# Changing a minibinder against oxidative damage protection protein

The target is oxidative damage protection protein from Gemmatimonadota.

Target sequence: MAVITCARCGLEGESQAFKPLPTEFGQRIYDTICKTCWAEWLKTQQQLINHYGLVPHQPKAKELLLRNMEQFLFGEGAADSIP

Starting binder sequence: SDWDEIRRRFIGPEAESLLDFAARNPEGRRRLERSRAMRDFREAVRQGDPIAAHLVFGLLLVRSEAIRRSQ

A model of the two together, with the target as the first chain:
């Protein structure tokens, strides 16, 4: 693990130990988001799954989760860039 | 098994920590194996969807920690 300046919270923090997704977006998260902010996303992800009855391996649920992840971590919309 | 698949797909301290959790905590292992997160992981793997598998892997970590705290 490395110490980084987190793009979300702006604090110095430890990076995550693993790449969260096998994509360029996952690499961006790995490089720039501290493990604390990632843990907060995981809590939010669980809440979204529970509230909407999402099934992460379904295409629509996966897309919704990825879009919310990008907004949560970076404050950006991902809809135009998701294939 | 679920745990062999995790070992194959994920390398690093969190995966090792999860595998150690399962090895040292038979009740926690059984609770996690029955969890919705593990069902979703199995299905993502079966479908060959690495993005979905990675999304759920993070939730497995959260669930294992919650189980540990409840014990």
């Amino acid at each position: 693990m490395a110490v980084i300046t987190c793009a979300r919270c702006g604090l110095e923090g430890e990076s995550q130990a693993f790449k969260p997704l096998p994509t360029e977006f996952g690499q961006r998260i790995y490089d720039t988001i501290c493990k604390t902010c990632w843990a907060e996303w995981l809590k939010t992800q669980q809440q979204l799954i529970n509230h909407y009855g999402l099934v992460p391996h379904q295409p629509k649920a996966k897309e919704l989760l990825l879009r919310n992840m990008e907004q949560f971590l970076f404050g950006e919309g991902a809809a135009d860039s998701i294939p | 098994s679920d745990w062999d698949e995790i070992r194959r797909r994920f390398i690093g301290p969190e995966a090792e920590s999860l595998l150690d959790f399962a090895a040292r905590n038979p009740e926690g292992r059984r609770r996690l194996e029955r969890s919705r997160a593990m069902r979703d992981f199995r299905e993502a793997v079966r479908q060959g969807d690495p993005i979905a598998a990675h999304l759920v892997f993070g939730l497995l970590l959260v669930r294992s920690e919650a189980i540990r705290r409840s014990q």

All structures and effects on binding described here are computed, not measured.

Round 1. The change E65->A replaces a glutamate in binder helix 5 that has no steady contact with the target. Predicted affinity is about the same, and the starting design stays. The alanine makes no steady contact either, which probably explains the indifference. Elsewhere, binder I51 loses its contact with target P22 at no evident cost.

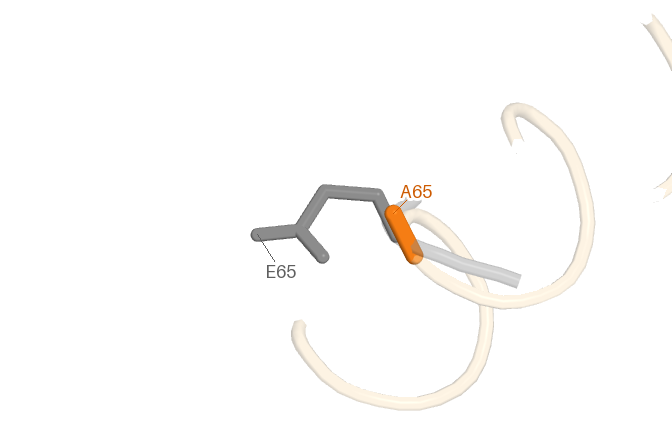
Binder E65->A, with no target residue near enough to draw; close-ups show the old side chain in gray, the new one in orange and target residues in blue. Dashes in these pictures mark polar contacts in a single prediction; the discussion ignores those that don't recur across predictions.

Round 2. Binder L55, in helix 5, rests against target L21 and K62, and the change is L55->H. The result is a large predicted loss, so leucine stays. The binder can no longer be placed on the target with confidence. A likely reason is that a polar ring suits this largely hydrocarbon setting poorly.

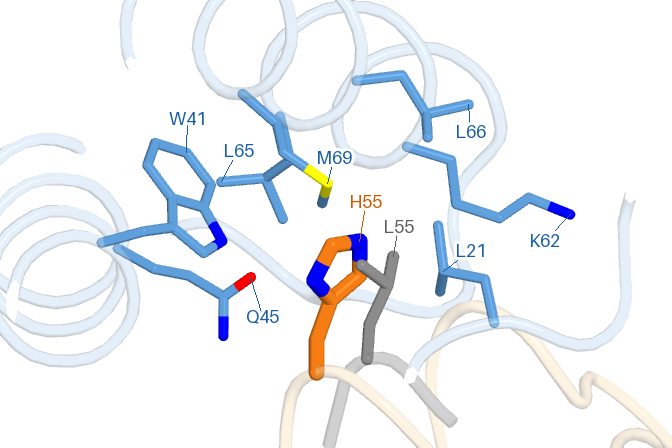
Binder L55->H among target residues including L21, Q45, K62 and L65.

Round 3. L59->A shortens a helix 5 leucine that lies against target Q45, Q46 and I49. The calculation favors it, and this becomes the best design so far. The alanine only grazes Q45 and Q46. Less contact is not always a cost: the leucine may have crowded the target helix, and trimming it may let the surfaces settle together.

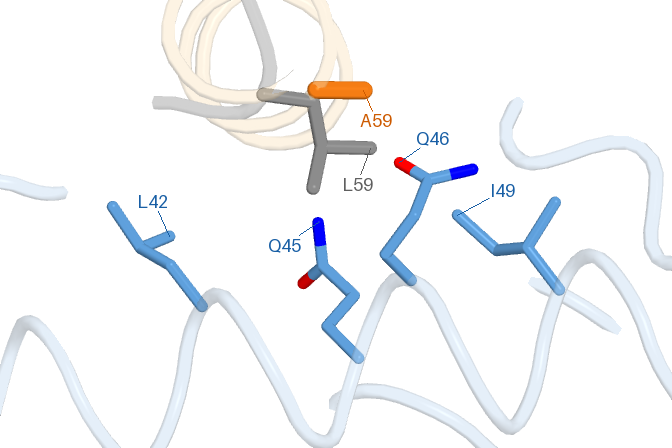
Binder L59->A facing target L42, Q45, Q46 and I49.

Round 4. With A59 in place, H54->Q changes a helix 5 histidine that sits along the target loop at P20, L21 and P22. Predicted affinity is lower, and histidine is kept. Glutamine touches P20 and L21 and hydrogen-bonds to the P20 backbone, but misses P22. Binder P50 now meets that proline, while binder L55 loses target L21. The new hydrogen bond apparently cannot replace the fit of the ring.

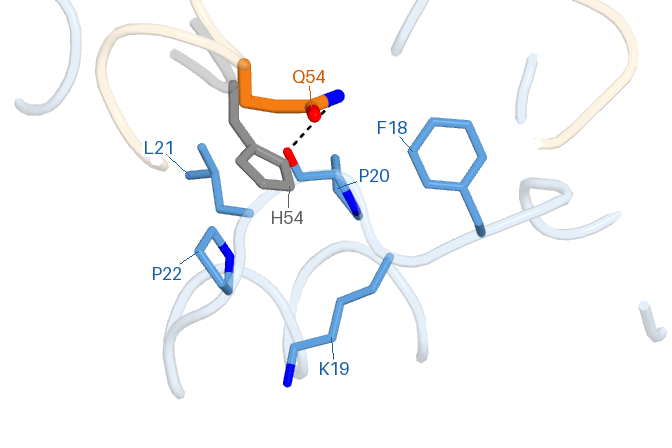
Binder H54->Q beside the target loop from F18 to P22.

Round 5. Binder P50, at the start of helix 5, only brushes target P22. Making P50->L leaves predicted affinity essentially level, and the change is not carried forward. Leucine also just brushes P22, so its extra hydrocarbon seems to find little to cover.

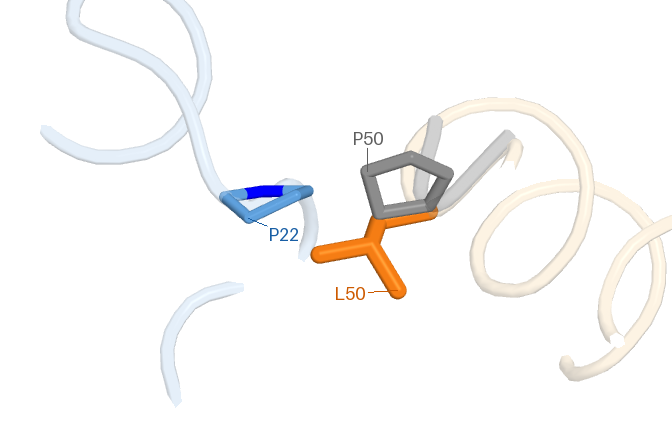
Binder P50->L next to target P22.

Round 6. This round combines Q47->G and I51->F. Binder Q47, in helix 4, touches and hydrogen-bonds to target H57, while binder I51, in helix 5, contacts target T23, K62 and L66. The pair is strongly disfavored by the calculation and is dropped. No reliable bound arrangement emerges. Glycine removes a hydrogen-bonding side chain and can loosen a helix, and phenylalanine may be too bulky, but their effects cannot be separated.

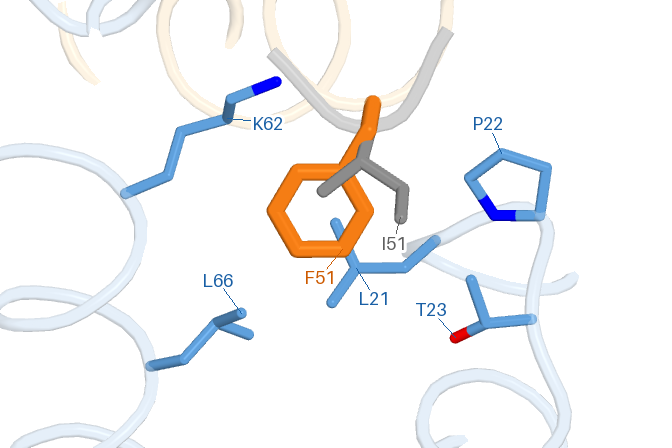
Binder I51->F with target L21, P22, T23, K62 and L66.

Round 7. D49->Q and L55->W come together. Binder D49, in a loop, forms a salt bridge with target K62. Binder L55 lies against target L21 and K62, and its backbone hydrogen-bonds to target Q45. The variant is a far poorer predicted binder and is set aside. Its position on the target is uncertain. Losing the negative charge, forcing a large ring into a leucine's space, or both could be responsible.

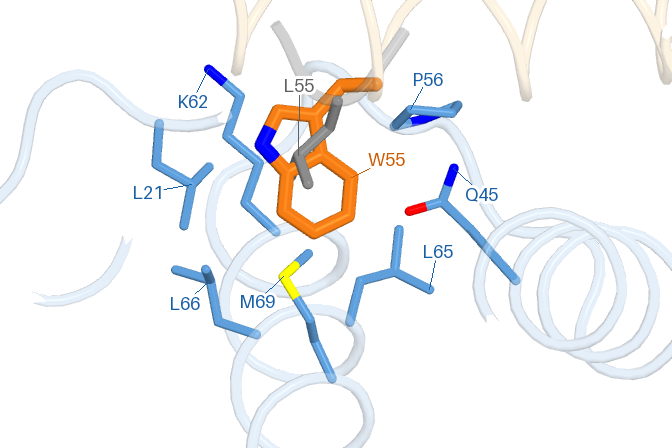
Binder L55->W among target residues including L21, Q45, P56 and K62.

Round 8. D40->V replaces a helix 4 aspartate that touches target P56 and H57. Predicted affinity is much lower, so the best design so far stands. There is no dependable complex to inspect. Valine branches close to the backbone, which is often unfavorable in a helix and may give it an awkward shape against this target loop.

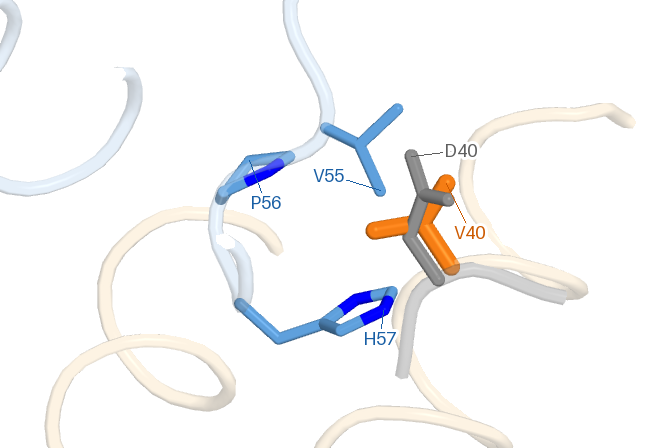
Binder D40->V beside target V55, P56 and H57.

Round 9. Q47->A alters the helix 4 glutamine that leans on target H57 and hydrogen-bonds to it. This brings a predicted loss, and glutamine is retained. Alanine has no steady target contact, suggesting that reaching H57 from this position is useful in the present design.

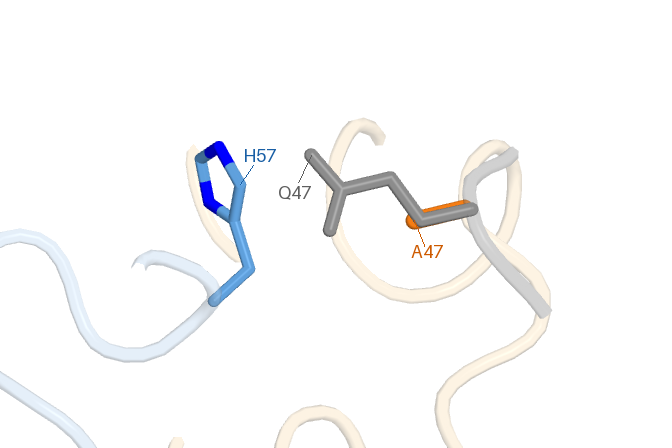
Binder Q47->A near target H57.

Round 10. I51->K puts lysine in place of the helix 5 isoleucine that meets target T23, K62 and L66. The calculation strongly disfavors it, and it is discarded. The model finds no convincing placement for the binder. A positive charge is plausibly unwelcome beside the target's positive K62 and nonpolar L66.

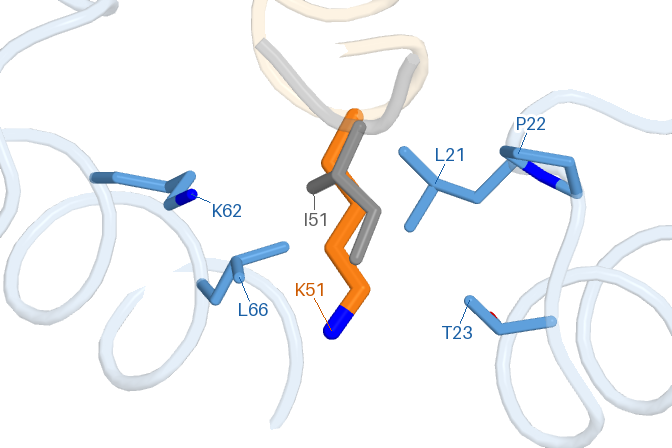
Binder I51->K with target L21, P22, T23, K62 and L66.

Round 11. Binder G58, in helix 5, makes only glancing contact with target L42, and the change is G58->L. Predicted affinity falls, so glycine stays. Leucine reaches target W38 and L42, and binder L55 gains target L65, but binder D40 loses target P56. The added contacts do not explain the loss; perhaps the bulk shifts the binder from a better seat.

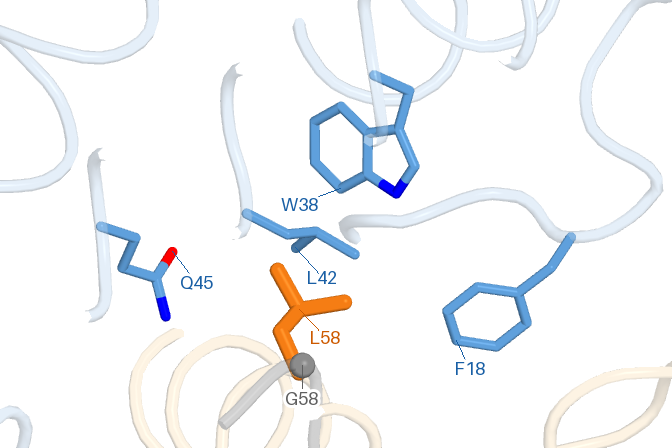
Binder G58->L with target F18, W38, L42 and Q45.

Round 12. D40->H is paired with V62->G. Binder D40 touches target P56 and H57, and binder V62, in helix 5, rests on target L42 and Q46. The outcome is a predicted loss, and neither is kept. Histidine holds the aspartate's contacts and adds target V55, and binder L55 gains target L65, but glycine makes no steady contact. Removing the valine may outweigh these additions, though neither change is tested alone.

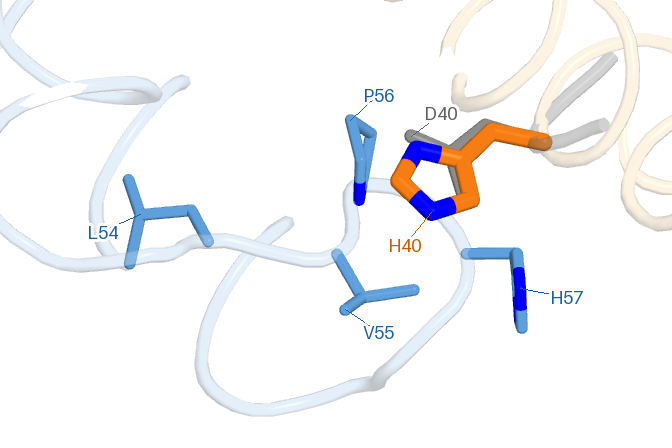
Binder D40->H beside target L54, V55, P56 and H57.

Round 13. The changes are I11->M, at a binder loop residue that skims target F18, and H54->L, at the helix 5 histidine lying along target P20, L21 and P22. Together they give a much poorer predicted binder and are dropped. No trustworthy complex results. Round 4 makes the loss of histidine a reasonable suspect, but methionine may contribute too.

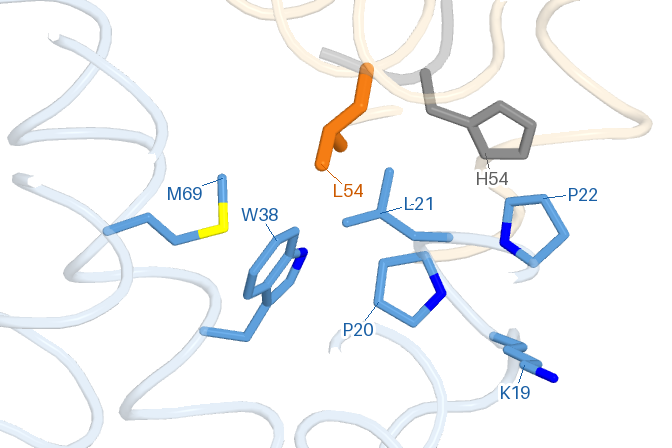
Binder H54->L with target residues including P20, L21, P22 and W38.

Round 14. D40->W returns to the helix 4 aspartate beside target P56 and H57. Predicted affinity is higher, and W40 joins A59 in the best design so far. Tryptophan covers target I49 and V55 as well as P56 and H57. Binder R36 gains a hydrogen bond to target N50, while binder Q47 loses its bond to target H57. The broad ring probably spans a patch that aspartate and valine are too short to cover.

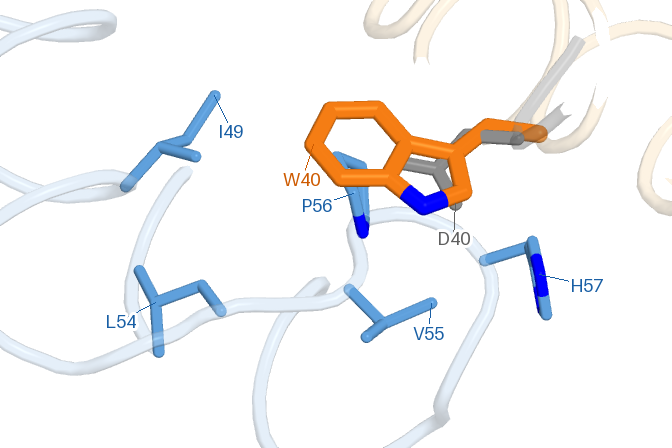
Binder D40->W with target I49, L54, V55, P56 and H57.

Round 15. W40->L exchanges that tryptophan, which spans target I49, V55, P56 and H57, for leucine. The calculation disfavors the change, and tryptophan remains. Leucine keeps only V55 and P56. Binder R36 moves its hydrogen bond from target N50 to the target L54 backbone, and binder L55 loses target K62, although binder Q47 and A52 pick up target H57 and P56, respectively. Reach and flat shape seem to matter here beyond hydrophobicity.

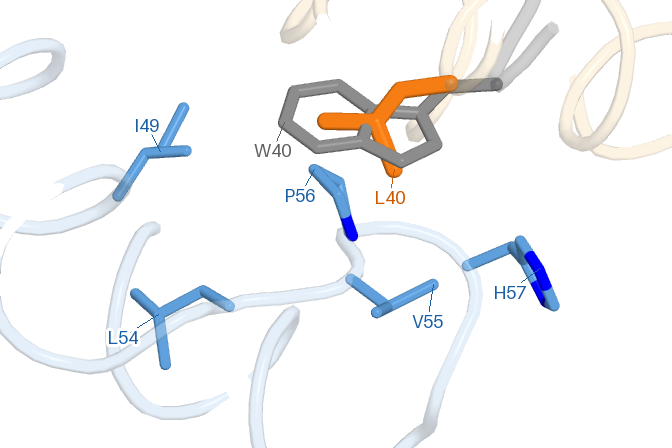
Binder W40->L with target I49, L54, V55, P56 and H57.

Round 16. I11->P changes the binder loop isoleucine that lightly touches target F18. It yields a predicted gain, and P11 is carried forward with W40 and A59. Proline touches F18 just as lightly, so the contacts do not explain the gain. Its ring restricts the backbone and might steady the loop in a useful shape.

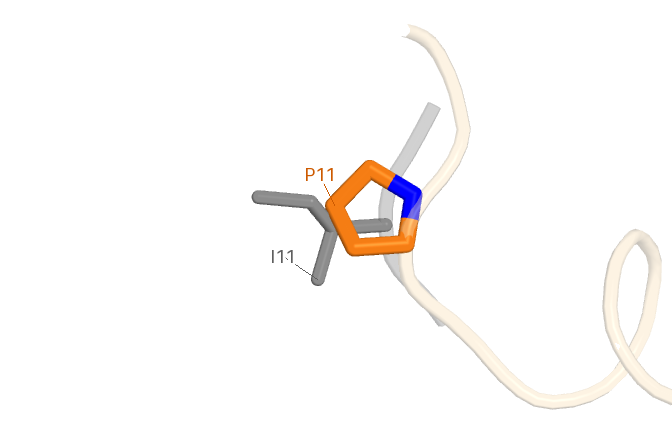
Binder I11->P, with no target residue near enough to draw.

Round 17. E14->D and I51->V each shorten a side chain by one carbon. Binder E14, in helix 2, grazes target A17 and F18, and binder I51 contacts target P22, T23, K62 and L66. The pair is favored by the calculation, and both are kept. Aspartate has no steady target contact, while valine retains P22, K62 and L66 but gives up T23. A smaller nonpolar group may fit more comfortably, but neither change can be credited alone.

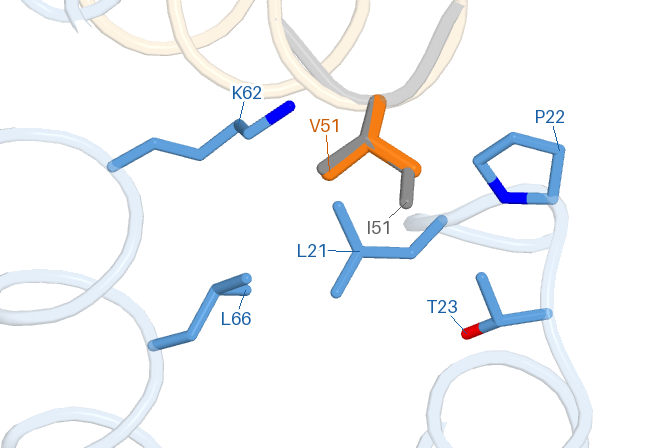
Binder I51->V with target L21, P22, T23, K62 and L66.

The best design overall carries I11->P, E14->D, D40->W, I51->V and L59->A. It is a far better predicted binder than the start, and its interface is modelled with confidence.

Final binder sequence: SDWDEIRRRFPGPDAESLLDFAARNPEGRRRLERSRAMRWFREAVRQGDPVAAHLVFGALLVRSEAIRRSQ

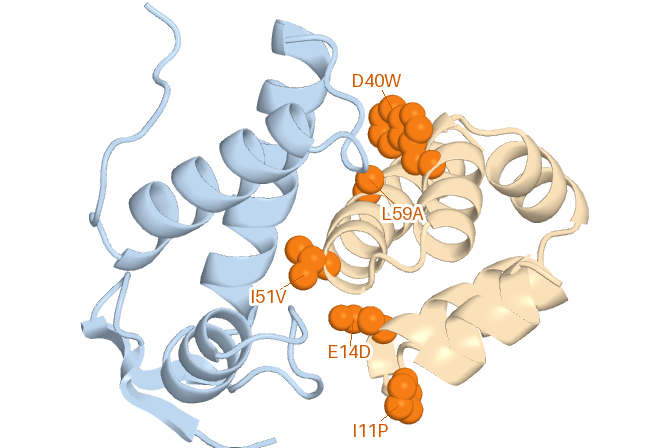
The whole final complex, with the target in pale blue, the binder in pale orange and the side chains that differ from the start as orange spheres.

For this target, the predictions favor a closely fitted binder helix 5. It places histidine at 54 along target P20 to P22, leucine at 55 against target L21 and K62, and a compact nonpolar residue at 51 against target P22, K62 and L66. Small residues are preferred at binder 58 and 59, while binder V62 covers target L42 and Q46.

On binder helix 4, the predictions favor a large aromatic side chain at 40, with tryptophan spanning target I49 and V55 to H57, and glutamine over alanine at 47. Proline is preferred at binder 11, near target F18. The final model also pairs binder D49 with target K62 and binder R36 with target N50, though neither polar contact is tested alone.

The calculations argue against histidine at binder 55, lysine at 51, valine or leucine at 40, glutamine at 54 and leucine at 58. Large aromatic rings at 51 and 55 also look risky, although each appears only alongside another change.